Designing a minibinder against a Saccharomonospora YciI family protein

The target is a YciI family protein from Saccharomonospora.

Target sequence: MYVVLLSYTAPQTEIDYRLPEHTDWLSRQYEHGLLLASGRRPGHEGEVLIARPVSLGKLEATVATDPLVLNDLVHHEIIEFSATRTGPELREVNEAVSH

Starting binder, the first template: SELRRGARRLRRAYGSMDPKDRKAFRRALIRMLRFGLEVMRLKNDPDGDEEEYEEEKREALFLFDEFRRLARIRAERRRREREEEEEEQ

Computed backbone of the complex, before any changes:
């Protein structure tokens, strides 16, 4: 699984101008099955995305299409981890079950 | 191959972009091409699963189409900006 940290690097007015496009992008990633969850970081510092286990190359290519990333409004970090323990709602991505 | 044809379309879309837009799209282009190469390695893996390859190929082509869509949107925005400038003159 992945945690994607988006950190705002531009003025809030530029971020706010692009938020509708970013929200549409998020909806497409949920529909496509990449994202499990997303939300705002405290203090208006950015966002967190939770992505299902896919290849790192696929994740990087997908994140590169985020309007915030594409327009250089955020810095992004990708944290990979093995989800060997999950709540019941995330059983499909539990790597201890080995699908 | 379908992936090679897709990659050529991807490079062509990037090459046709206004130079002012290419810098932002260059990073995305590199990521798309890297993912395409990863998928090609699945095809060439003697222990590889053909259904996995076909699924990952569909994903790569989907992302290539997303890049091309974003490039078209940027080009349309650029054209509108030029038209507005001409109307003000």

All structures and binding effects here are computed predictions, not experimental findings.

1. Problem: Is the A24L, E59D, R74Q variant predicted to bind more strongly or more weakly? Solution: More strongly, and it becomes the template. The shorter Asp59 keeps glutamate's hydrogen bond to target His32 and salt bridge to target Lys58. Binder Leu24 only brushes the target, Gln74 gives up arginine's hydrogen bond to target Asn71, and binder Arg27 loses its salt bridge to target Asp72. These contacts do not explain the gain, and no single substitution can take the credit.

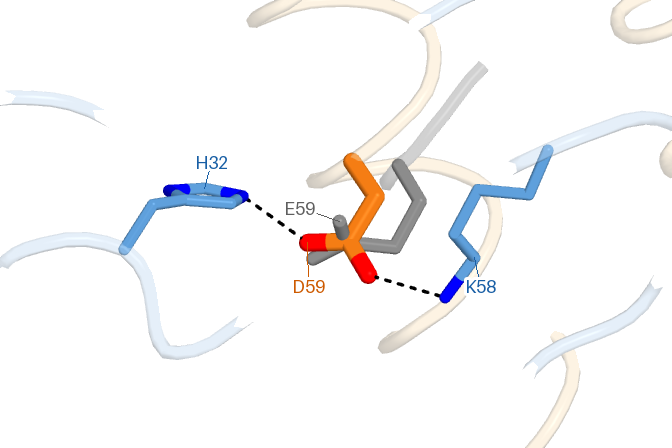
E59D beside target His32 and Lys58, with the old side chain gray, the new one orange and target residues blue. Here and below, any dashes link polar atoms that lie close in one sampled model; the discussion ignores those that don't recur across predictions.

2. Problem: Does E66F sacrifice predicted binding strength? Solution: Yes, so the template stays. Binder Glu66 lies against target Arg28 and Thr65 and forms a salt bridge with the arginine. Phenylalanine keeps both neighbors and adds target Trp25, but has no charge. The ion pair is probably worth more than the added aromatic contact.

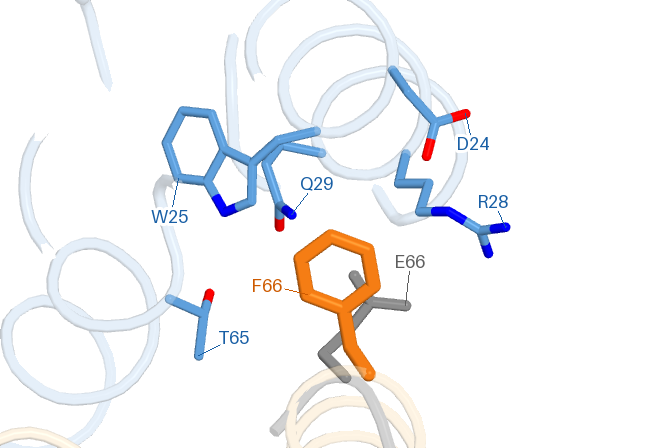
E66F with target Trp25, Arg28 and Thr65.

3. Problem: If the template acquires L24Y, R69L and R77S, which way does modelled binding move? Solution: Probably nowhere, and the variant is set aside. Binder Tyr24 settles against target Asn71 and Asp72, and Leu69 removes a positive charge beside target Arg28. Binder Ser77 hydrogen-bonds to target Tyr17 but forfeits arginine's salt bridge to target Glu21. Gains and losses may cancel.

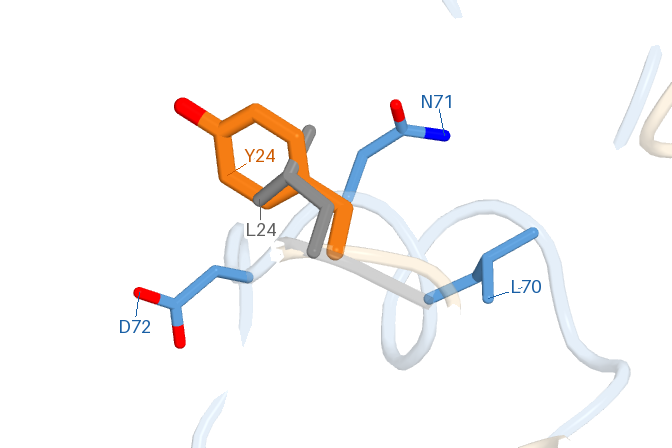
L24Y with target Leu70, Asn71 and Asp72.

4. Problem: Before Q74L goes on the order sheet, is it expected to hurt binding? Solution: Yes, severely, and it is dropped. Like glutamine, leucine only grazes target Asn71. Farther off, binder Phe35 leaves target Gly57 and binder Glu38 loses its hydrogen bond to target Ser55. This peripheral position may prefer a polar side chain, but the contacts do not explain so large an effect.

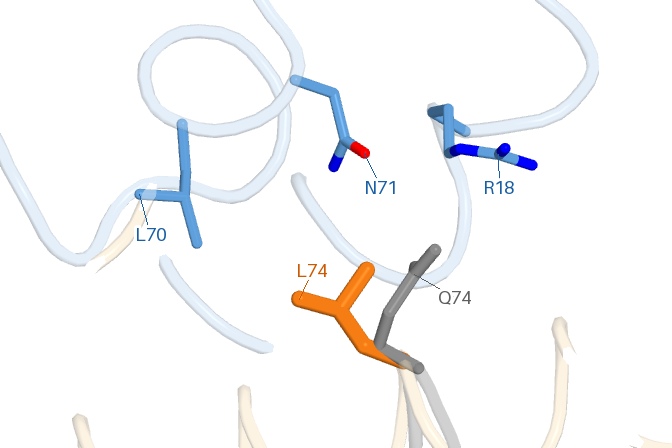
Q74L with target Arg18, Leu70 and Asn71.

5. Problem: How would you describe the predicted impact of F25Y on binding? Solution: Negligible, most likely, so the template keeps Phe25. Either ring, projecting from the binder's second helix, rests on target Leu70. The added hydroxyl finds no partner on the target, which suggests that the ring does the work.

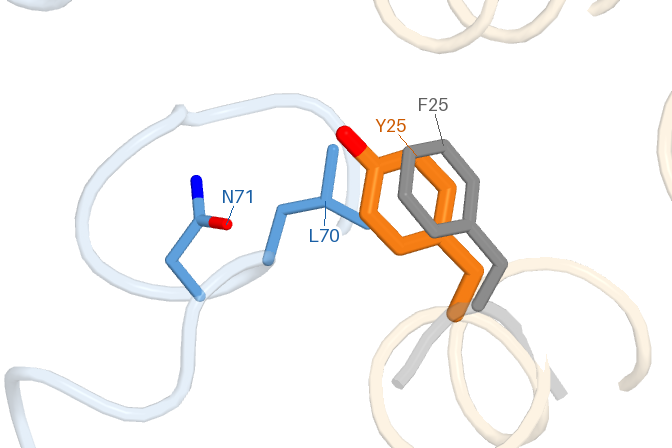
F25Y with target Leu70 and Asn71.

6. Problem: What is the expected affinity change for L63F? Solution: A decrease, so the template keeps Leu63. From the third helix, this leucine meets target Ala61 and Thr62. Phenylalanine also reaches target Leu34 and Lys58, but binder Arg31, Met32 and Phe35 all lose contact with target Ala61. The bulky ring may wedge the second helix away from that alanine.

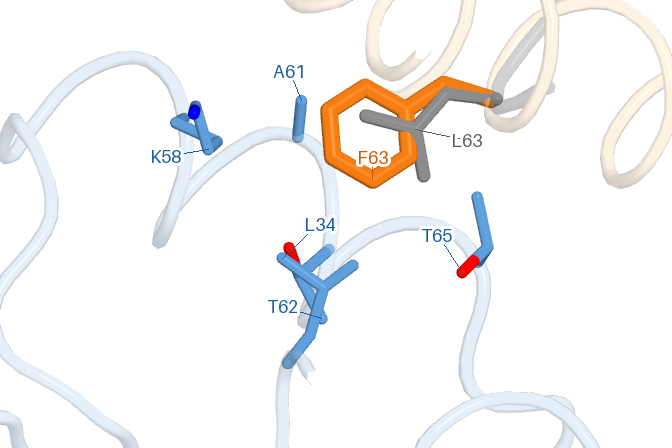
L63F with target Leu34, Lys58, Ala61 and Thr62.

7. Problem: Which word fits the predicted binding of the L24I, E56Q, L63M variant, stronger or weaker? Solution: Weaker, and the template stands. Binder Ile24 gains packing against target Leu70, but Gln56 reduces a salt bridge with target Lys58 to a hydrogen bond. Binder Met63 keeps leucine's partners, while Met32 and Phe35 lose target Ala61. Either the lost charge or crowding by the longer methionine could be responsible.

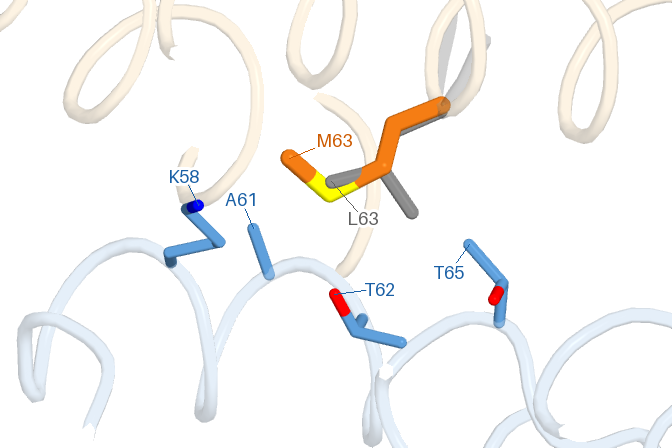
L63M with target Lys58, Ala61 and Thr62.

8. Problem: Does L63T sacrifice computed binding strength? Solution: No, strength is preserved, though the variant is not adopted. Threonine holds on to target Thr62 and gives up leucine's contact with target Ala61. Binder position 63 appears to tolerate a smaller side chain more readily than a larger one.

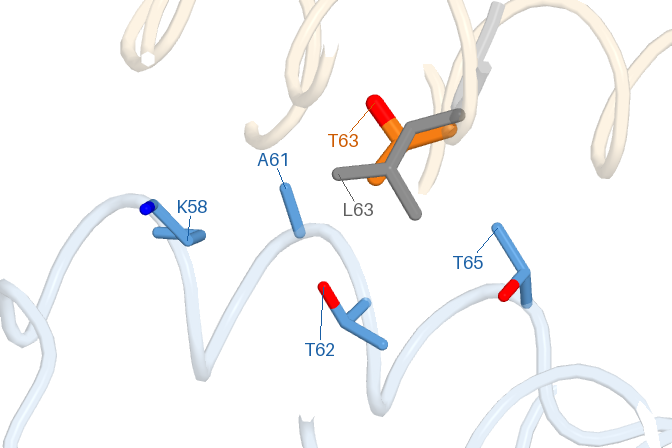
L63T with target Ala61 and Thr62.

9. Problem: Suppose the template acquires L24A, F62Y and R69Y: where does predicted binding go? Solution: It probably stays flat, and the template is unchanged. Binder Tyr62 keeps the ring contact with target His32 and adds a hydrogen bond to target Gln29. Binder Tyr69 removes a like charge near target Arg28 but scarcely reaches it. With alanine back at 24, binder Arg27 again pairs with target Asp72, so the extra polar contacts bring no evident net gain.

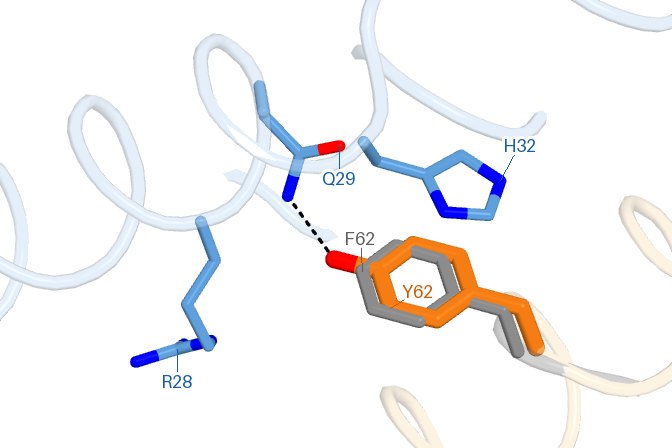
F62Y with target Arg28, Gln29 and His32.

10. Problem: Before L24Q is ordered, should we expect it to hurt binding? Solution: No, it is predicted to be essentially neutral, and the template keeps Leu24. Glutamine hydrogen-bonds to target Asn71, which leucine only skims. At the rim of an interface, such a bond may do little more than replace one with water.

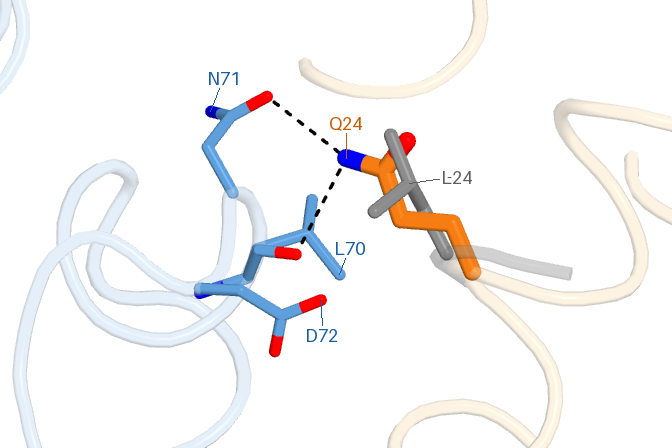
L24Q with target Leu70, Asn71 and Asp72.

11. Problem: How would you describe the modelled impact of L24V, L70I and R77H on binding? Solution: Most likely negligible, and none is kept. Binder Val24 meets target Leu70, while binder Ile70 trades target Thr65 for Pro67. Binder His77 replaces arginine's salt bridge with hydrogen bonds to target Tyr17, Arg18 and Glu21. Contacts lost at target Ser55, Gly57 and Ala61 may offset this new network.

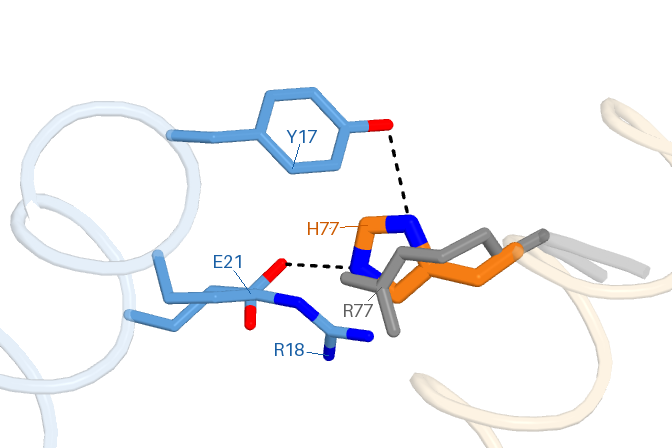
R77H with target Tyr17, Arg18 and Glu21.

12. Problem: What affinity change is expected for A28Y? Solution: A large decrease, so the template retains Ala28. Alanine lightly touches target Ala64 and Leu70, whereas tyrosine presses on both and on target Val69, hydrogen-bonding to its backbone. Meanwhile binder Arg31 loses target Ala61, and binder Glu38 loses target Ser55. The ring probably needs more room than this close approach allows.

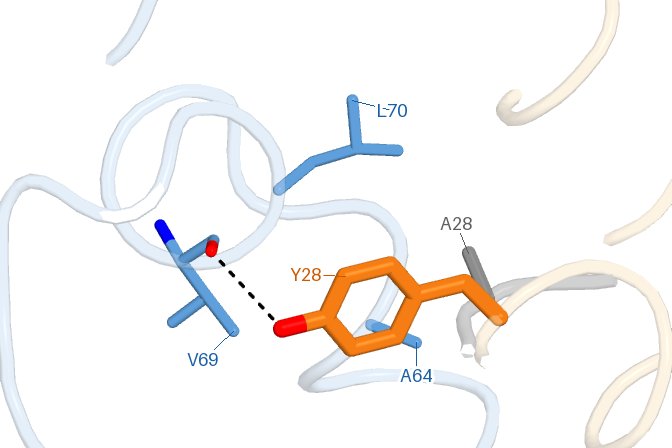
A28Y with target Ala64, Val69 and Leu70.

13. Problem: Is predicted binding stronger or weaker with M32F, F62K and E66V? Solution: Far weaker, and the variant is discarded. It has no reliable bound structure, so its contacts are unknown. In the template, Met32 covers target Ala61 and Thr65, Phe62 leans on target His32, and Glu66 pairs with target Arg28. Disturbing any of these could contribute.

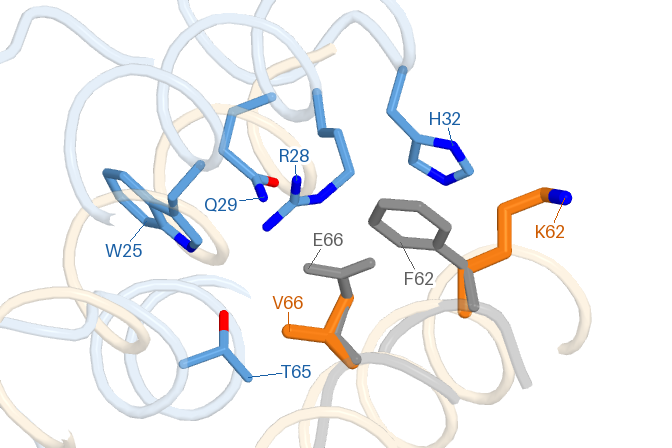
E66V and F62K, laid onto the template's pose, with target Arg28, His32 and Thr65.

14. Problem: Does F35Q give up predicted binding strength? Solution: No, strength holds level, and the template keeps Phe35. The ring lies across target Gly57, Lys58 and Ala61, while glutamine touches only Lys58 and hydrogen-bonds to its backbone. That polar contact may compensate for the smaller packing surface.

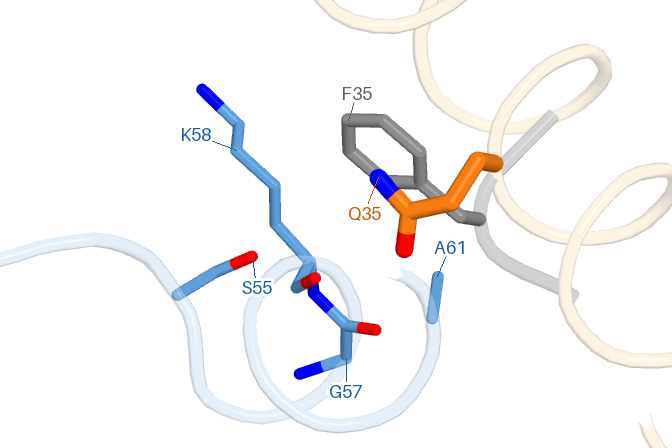
F35Q with target Gly57, Lys58 and Ala61.

15. Problem: If F35S, L63I and E66V enter the template, which direction does modelled binding take? Solution: Sharply downward, most likely, so none is carried forward. The variant cannot be placed on the target with confidence. The substitutions alter two side chains that cover target Ala61 and remove the acid facing target Arg28. Both variants containing E66V fare very poorly, which casts suspicion on it without isolating it.

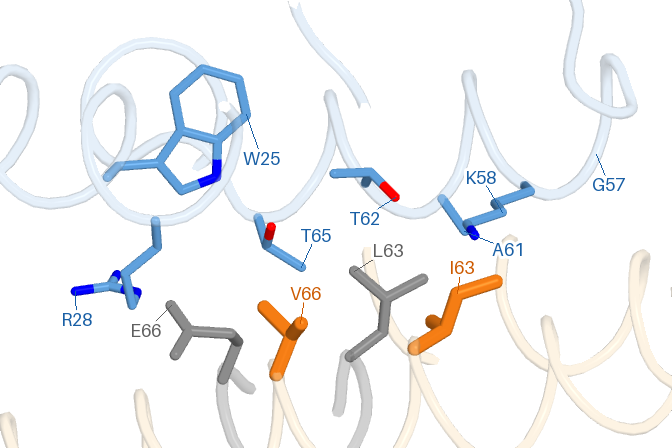
L63I and E66V with target Arg28, Ala61, Thr62 and Thr65.

16. Problem: Before L70W joins the order sheet, is it predicted to harm binding? Solution: No, it is about neutral, and the template stays as it is. Binder Leu70 sits against target Thr65 and Leu70. Tryptophan spreads over target Glu21, Pro67 and Leu70 and hydrogen-bonds to the backbone of target Thr65. There seems to be room for a large ring here, but no reward for it.

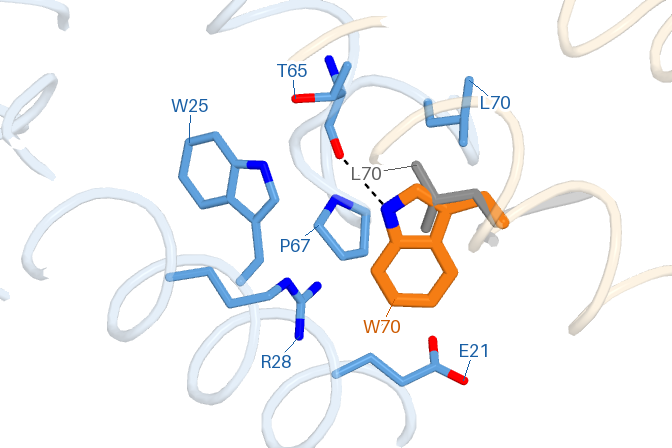
L70W with target Glu21, Thr65, Pro67 and Leu70.

17. Problem: How would you describe the computed impact of M32I on binding? Solution: Positive, most likely, and this variant becomes the template. Methionine packs against target Ala61 and Thr65, whereas isoleucine only just reaches them. Binder Ala28 gains contact with target Ala64, while Phe35 loses target Ala61 and Glu38 loses target Ser55. A shorter, less flexible side chain may help the second helix settle, although the contacts alone do not explain the gain.

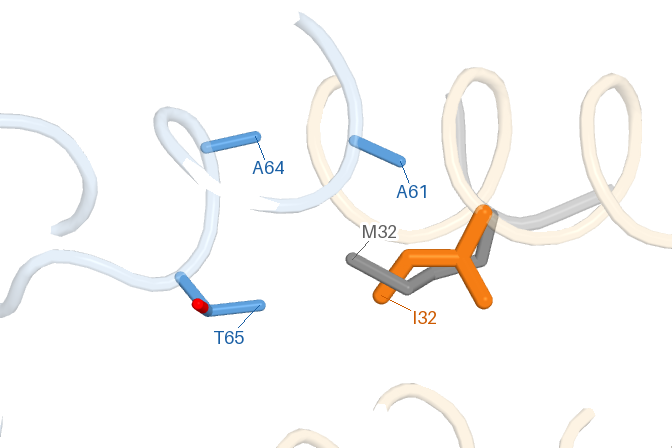
M32I with target Ala61, Ala64 and Thr65.

18. Problem: What is the expected affinity change for R12E, G15R and E84A? Solution: None to speak of, and they are left out. Binder positions 12 and 15 lie in the first helix, and 84 near the end of the third. None makes lasting contact with the target before or after, which probably explains why their charges matter so little.

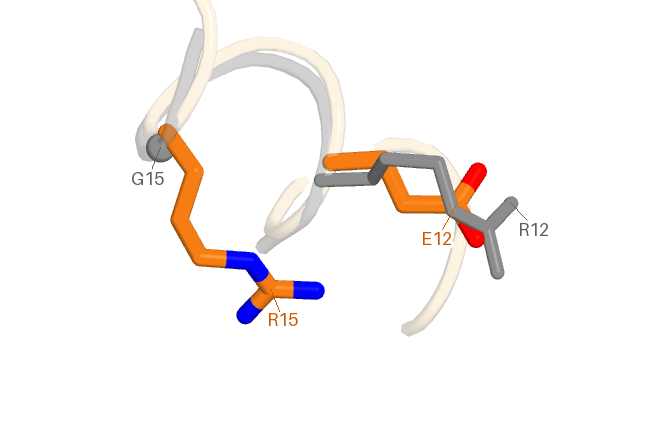
R12E and G15R, with no target residue close enough to draw.

19. Problem: With Ile32 now in the template, does F25Y make predicted binding stronger or weaker? Solution: Neither; it is about equal, and binder Phe25 stays. Both rings again lie against target Leu70, so the hydroxyl still seems dispensable. Binder Ile32 gains packing against target Thr65 without apparent benefit.

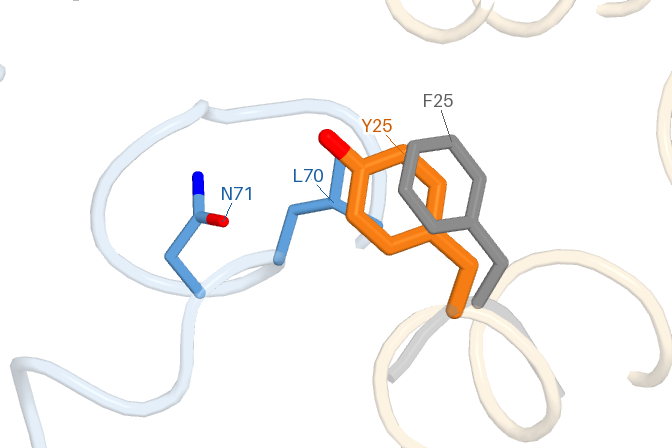
F25Y in the Ile32 template, with target Leu70 and Asn71.

The best design carries A24L, M32I, E59D and R74Q. It is predicted to bind better than the starting binder, and its interface is modelled with confidence.

Final sequence: SELRRGARRLRRAYGSMDPKDRKLFRRALIRILRFGLEVMRLKNDPDGDEEEYEEEKRDALFLFDEFRRLARIQAERRRREREEEEEEQ

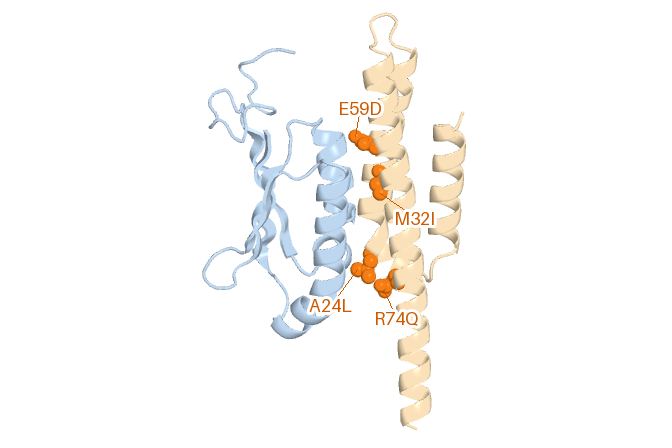
The final complex, with the target pale blue, the binder pale orange and side chains that differ from the start as orange spheres.

The predictions favor a binder whose second and third helices lay nonpolar side chains along the target surface from Ala61 to Leu70. On the binder, that means an aromatic ring at 25, a small alanine at 28, isoleucine in preference to methionine at 32, and leucine at 63 and 70. Threonine is tolerated at 63 and tryptophan at 70, while phenylalanine or glutamine serves at 35.

Around this patch, the favored design pairs opposite charges. Binder Glu56 and Asp59 meet target Lys58, and binder Glu66 meets target Arg28. Binder Arg27, Arg31 and Arg77 meet target Asp72, Glu60 and Glu21, respectively, and an aromatic ring at binder position 62 covers target His32. Among the charged residues, Glu66 has the best support, since every variant lacking it is predicted to bind more weakly.

The predictions argue against bulky rings at binder positions 28 and 63, against removing the acid at 66, and against leucine in place of the polar Gln74. They favor a comfortable fit near target Ala61 and Ala64 over larger side chains that gain contacts at their neighbors' expense.